# Swapping antibody side chains against DNA gyrase subunit A

The surface this binder covered was mostly helical, a mixture of charged, polar and hydrophobic side chains. It belonged to DNA gyrase subunit A from Micrococcaceae, in a sequence that may represent just one domain. The binder was an antibody Fv. Every structure and binding effect described here was predicted by computation, not measured.

Target: MHESELQTKQEMMILEALVQAIDRREEVFDAIGSSENLDEANLRVSQLLGVGENCGRAVLDMQARRFTRDQRQILALHLEELRSKLSRAQ

Starting design: VH: QVQLVQSGAEVKKPGASVKVSCKASGYTFTSYNMNWVRQAPGQGLEWMGNITPGNGNANYNEKFKNRVTMTRDTSTSTVYMELSSLRSEDTAVYYCARSGFVGFHYWGQGTLVTVSS VL: DIVMTQSPDSLAVSLGERATINCKSSQSLYLLVNDKNYLTWYQQKPGQPPKLLIYWASTRHSGVPDRFSGSGSGTDFTLTISSLQAEDVAVYYCQNGGIENSTFGGGTKVEIK

Numbering runs sequentially along each chain. H: and L: mark the binder's heavy and light chains, and target residues have no prefix. Each mutant was made from, and compared with, the best design so far, called the working design.

## H:S99A

This CDR-H3 swap left predicted binding about the same and was not kept. The starting design could not be placed reliably on the target, so there were no old contacts to compare. In the mutant, H:Ala99 only grazed Glu53.

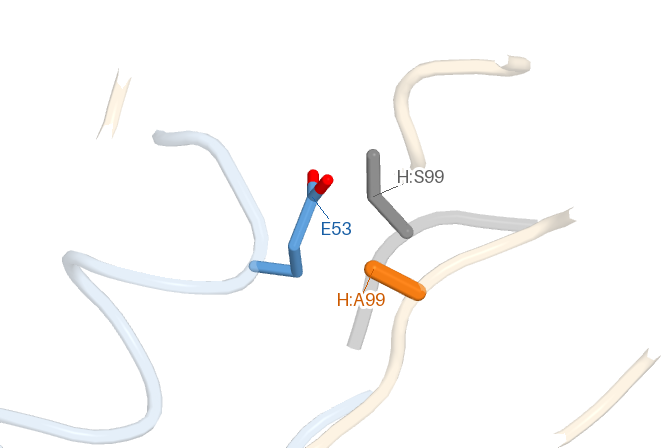
H:S99A near Glu53, with the old binder laid onto the new pose, the old side chain gray, the new one orange and target residues blue. Each close-up shows one of several predicted models, with close polar atoms joined by dashes; a bond that most other predictions lack is treated as absent in the text.

## H:T30L and H:S31I

Together, these CDR-H1 swaps gave a predicted loss and were dropped. Both replaced small polar side chains with hydrophobic ones. Neither design had a trustworthy pose, so contacts could not explain the result.

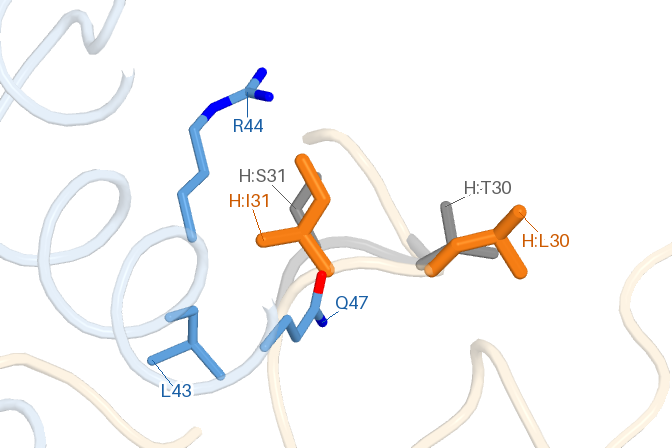
H:T30L and H:S31I with Leu43, Arg44 and Gln47, the old binder laid onto the new pose.

## L:V33I

This mutant was predicted to bind better and became the working design. Unlike its parent, it had a well-defined pose. In CDR-L1, L:Ile33 rested against Leu18, Arg66 and Leu75, and its backbone hydrogen-bonded to Arg66. Isoleucine is one carbon longer than valine, which may have helped it reach this patch.

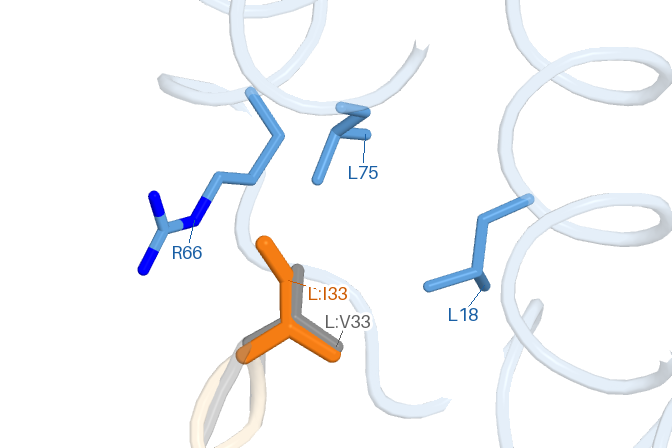
L:V33I with Leu18, Arg66 and Leu75.

## L:E100D

Shortening this CDR-L3 acid made no clear difference to predicted binding. L:Glu100 had lain against Met13, whereas L:Asp100 made a backbone hydrogen bond to Asn54. Elsewhere, H:Ser31 gained a hydrogen bond to Glu40, and H:Asn33 met Leu43. The extra contacts brought no evident benefit, and glutamate stayed.

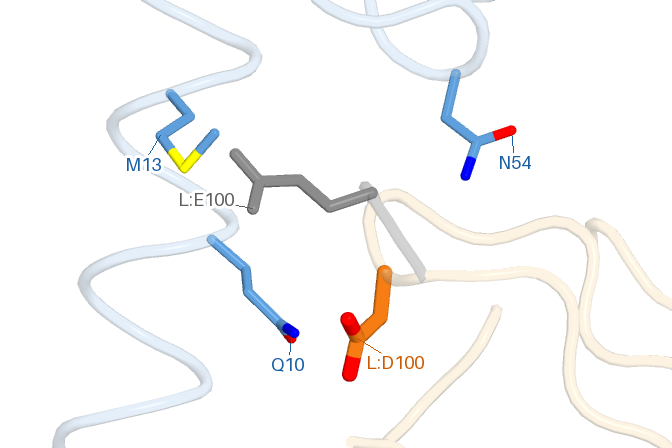
L:E100D with Gln10, Met13 and Asn54.

## H:G100R

A large predicted loss followed this CDR-H3 swap, which was discarded. H:Gly100 had only brushed Asp39, and the mutant had no reliable pose. Arginine might seem a natural partner for an aspartate, but the loop perhaps lacked room for it or needed glycine's backbone freedom.

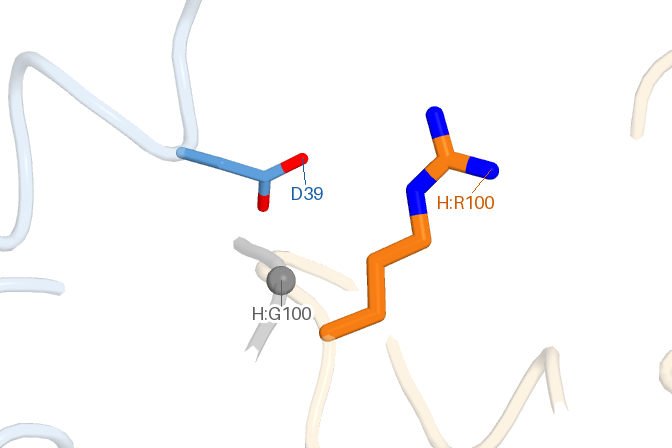
H:G100R with Asp39.

## L:G97L

This CDR-L3 swap brought a large predicted gain and was carried forward. L:Leu97 kept glycine's backbone hydrogen bond to Arg57 and added packing against that residue, whose long aliphatic stem can suit a hydrophobic neighbor.

Elsewhere, H:Gly100 gained a backbone hydrogen bond to Arg57, L:Leu31 met Ala58, and L:Lys36 formed a salt bridge with Asp61. Packing was lost between H:Phe101 and Asp39, and between L:Ile99 and Ile14. Leucine may have settled both chains around the helix bearing Arg57 and Asp61.

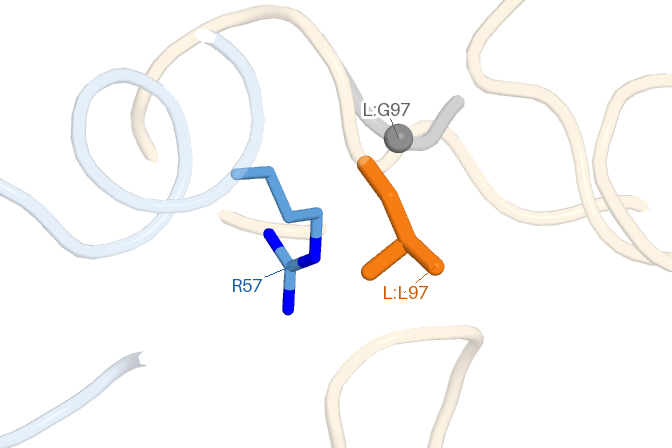
L:G97L with Arg57.

## L:L97M

Methionine was predicted to bind about as well as leucine, which remained in place. It preserved both the backbone hydrogen bond and the packing with Arg57, although L:Leu31 lost touch with Ala58. Either medium-sized nonpolar side chain appeared to serve.

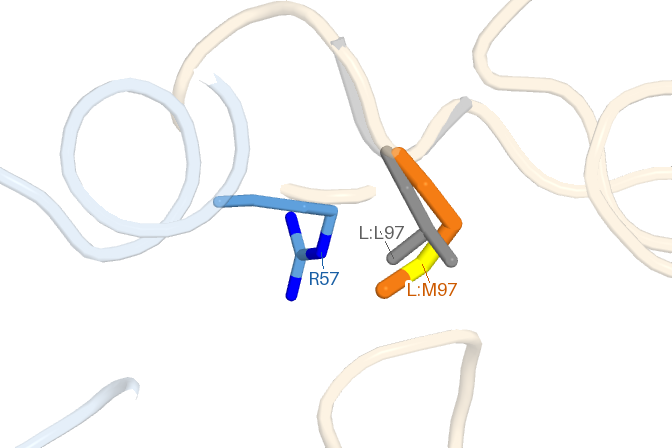
L:L97M with Arg57.

## L:I99L

Predicted binding hardly moved with this CDR-L3 swap, and isoleucine was retained. Both isomers leaned on Gln10, suggesting that this contact was insensitive to where the side chain branched.

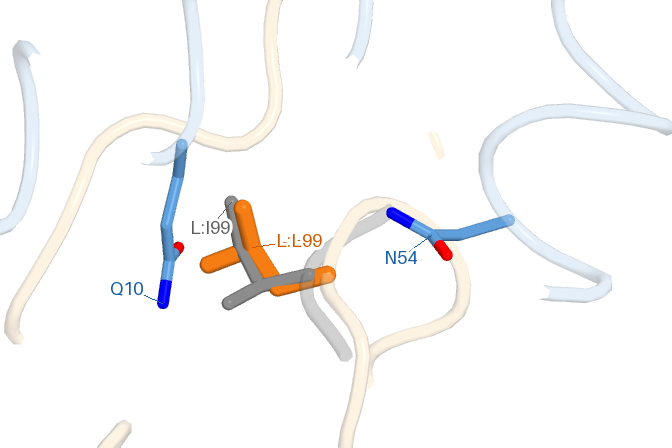
L:I99L with Gln10 and Asn54.

## L:L97Y

The tyrosine mutant was predicted to bind worse and was set aside. It kept leucine's contacts with Arg57 and added a hydrogen bond to it, while H:Phe101 regained packing against Asp39. However, the backbone bond from H:Gly100 to Arg57 disappeared, as did the salt bridge from L:Lys36 to Asp61. The bulky ring may have made its local bond at the expense of neighboring loops.

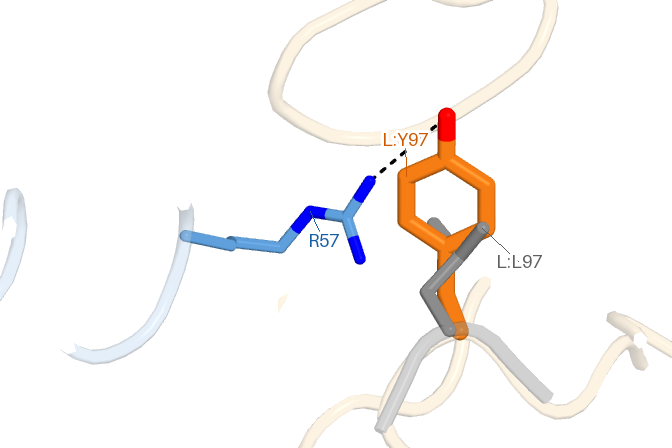
L:L97Y with Arg57.

## L:Y38G

Removing this CDR-L1 side chain caused a large predicted loss, so tyrosine stayed. L:Tyr38 had packed against Arg57 and Asp61 and hydrogen-bonded to Asp61. Glycine offered neither ring nor hydroxyl, which probably explained why the mutant could not be positioned with confidence.

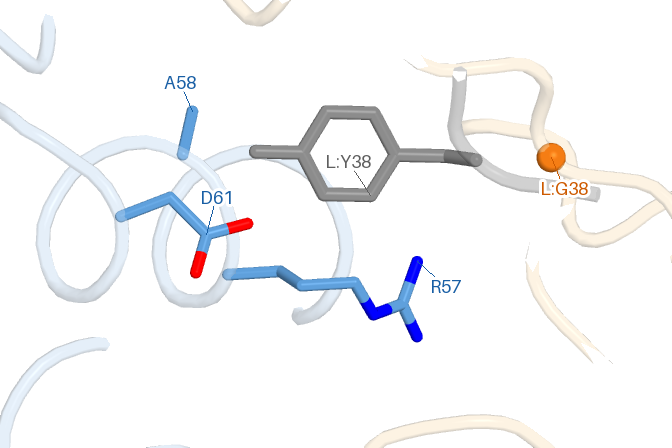
L:Y38G with Arg57, Ala58 and Asp61.

## L:N34D

This CDR-L1 mutant was predicted to bind far worse and was rejected. L:Asn34 had hydrogen-bonded to the backbone of Ala58 and Met62 while resting against Asp61, but the mutant's pose was uncertain. Aspartate has nearly the same shape, yet it lacks the amide's hydrogen-bond donor, and its negative charge was plausibly repelled by Asp61.

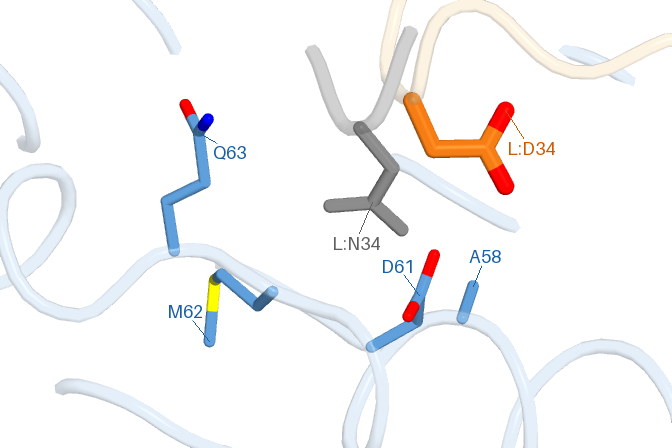
L:N34D with Ala58, Asp61, Met62 and Gln63.

## H:N33W and H:G100N

The pair produced a large predicted loss, and neither swap was kept. H:Asn33 in CDR-H1 had touched Leu43 and Glu53 and hydrogen-bonded to the latter, while the H:Gly100 backbone had bonded to Arg57. No dependable pose remained. Both side chains grew, so crowding was a possible cause, but their effects could not be separated.

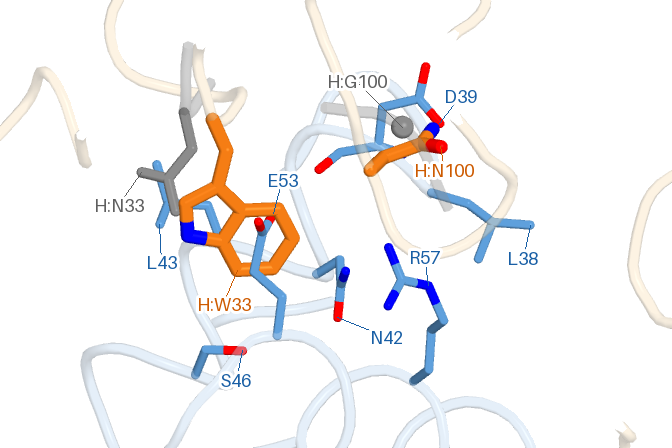
H:N33W and H:G100N laid onto the earlier design's pose, among target residues including Asp39, Leu43, Glu53 and Arg57.

## L:I33Q

This swap was roughly neutral for predicted binding, and isoleucine stayed. Glutamine still met Leu18 and Leu75 and kept the backbone bond to Arg66, but traded packing against Arg66 for Leu15. L:Asn34 lost its bond to Met62. Since a polar residue matched isoleucine where valine had fallen short, reach seemed more important than hydrophobicity.

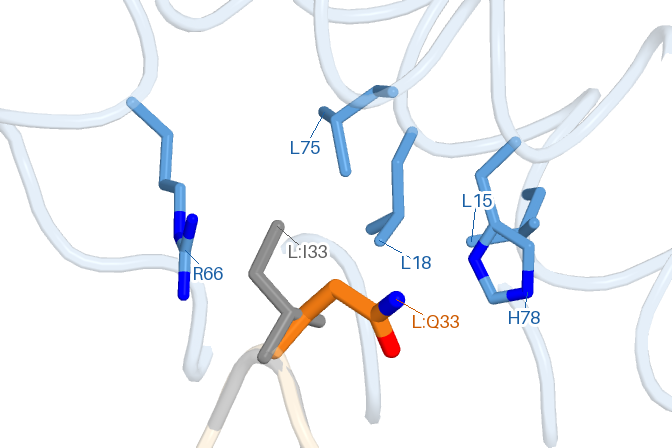
L:I33Q with Leu15, Leu18, Arg66, Leu75 and His78.

## H:N33S

Serine gave neither a clear predicted gain nor a loss, and was not adopted. It retained a hydrogen bond to Glu53 but gave up asparagine's packing against Leu43 and Glu53. The bond from L:Asn34 to Met62 also went. Bonding to Glu53 may have been the more useful part of this position's role.

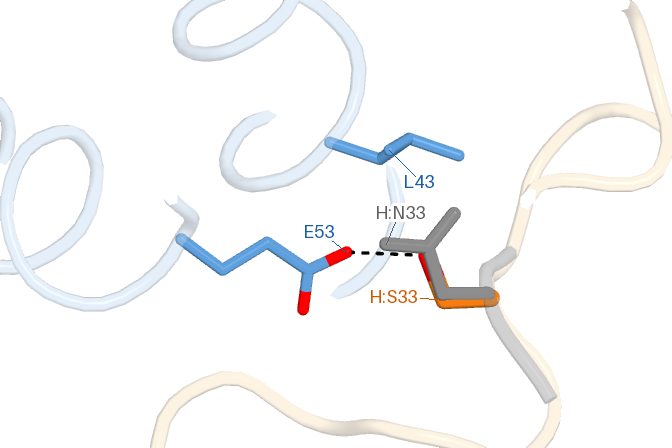
H:N33S with Leu43 and Glu53.

## H:T30I

The mutant was predicted to bind much like the working design, which kept threonine. Both side chains only skimmed Leu43, so the added hydrophobic surface probably had little to bury itself against.

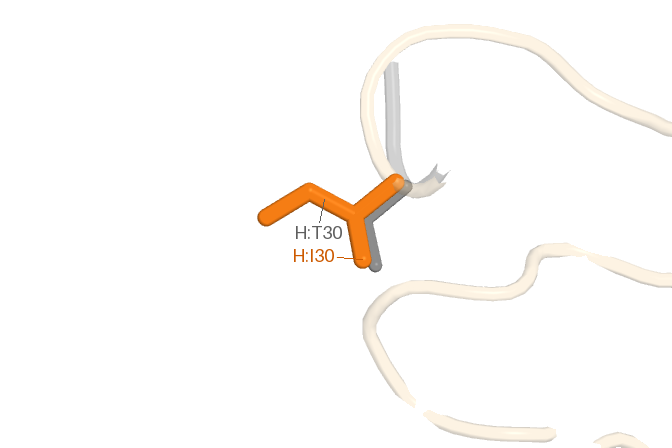
H:T30I, with no target residue close enough to be drawn.

## L:G98Y and L:I99T

These neighboring CDR-L3 swaps yielded a predicted gain, and both were kept. L:Tyr98 preserved glycine's backbone hydrogen bond to Asn54 and added packing against Ile14. L:Thr99 lay against Gln10, as isoleucine had. L:Gln27 gained a hydrogen bond to the backbone of Gln7, while packing was lost between L:Leu31 and Ala58 and between L:Lys36 and Asp61, though the latter pair kept their salt bridge. Covering hydrophobic Ile14 with a ring was a plausible benefit, but neither swap was tested alone.

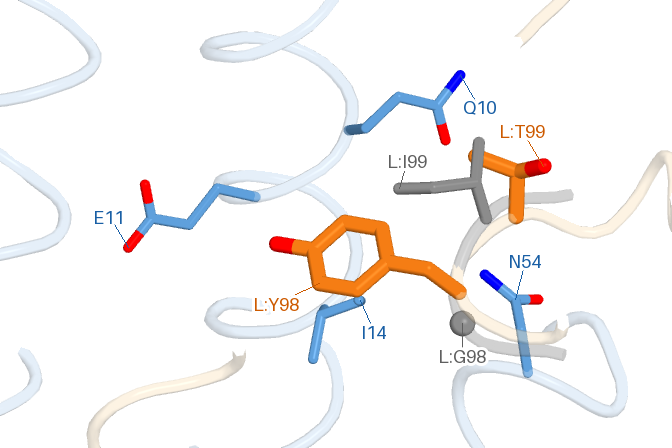
L:G98Y and L:I99T with Gln10, Glu11, Ile14 and Asn54.

## The final design and what the target wanted

The best design carried L:V33I, L:G97L, L:G98Y and L:I99T. It was predicted to bind far better than the start, with a confidently modelled interface.

Final design: VH: QVQLVQSGAEVKKPGASVKVSCKASGYTFTSYNMNWVRQAPGQGLEWMGNITPGNGNANYNEKFKNRVTMTRDTSTSTVYMELSSLRSEDTAVYYCARSGFVGFHYWGQGTLVTVSS VL: DIVMTQSPDSLAVSLGERATINCKSSQSLYLLINDKNYLTWYQQKPGQPPKLLIYWASTRHSGVPDRFSGSGSGTDFTLTISSLQAEDVAVYYCQNLYTENSTFGGGTKVEIK

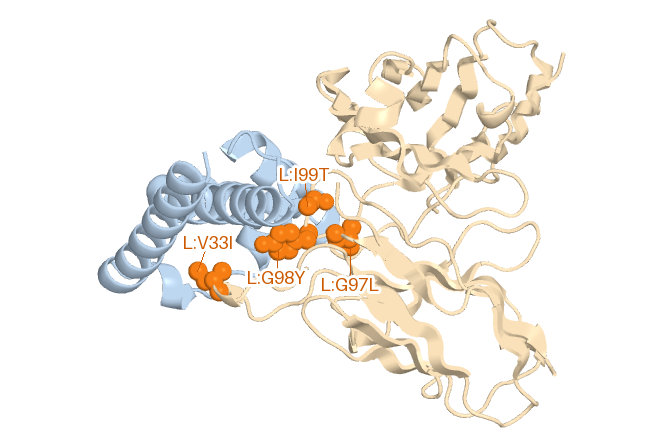
The whole final complex, with the target pale blue, the binder pale orange and side chains that differ from the start as orange spheres.

The predictions favored a binder that surrounded Arg57 and Asp61. That meant leucine or methionine at L:97, tyrosine at L:38 and a neutral hydrogen-bond donor, asparagine, at L:34, with L:Lys36 supplying a positive charge beside Asp61. From the heavy chain, H:Gly100 and H:Phe101 offered backbone bonds to Arg57, and the phenylalanine also packed against Leu38, Asn42 and Leu60.

Around this center, the models favored a side chain at L:33 long enough to reach Leu18 and Leu75, and the combination of L:Tyr98 and L:Thr99 over Ile14 and Gln10. Small polar residues at H:33 and H:99 bonded to Glu53, and H:Arg98, never varied, paired with Asp39.

The changes to avoid, by these predictions, were an acid at L:34, glycine at L:38, tyrosine at L:97 and arginine at H:100, along with enlarging H:33 and H:100 together or making both H:30 and H:31 hydrophobic. An added hydrogen bond did not ensure a predicted gain, particularly when others around Arg57 and Asp61 were lost.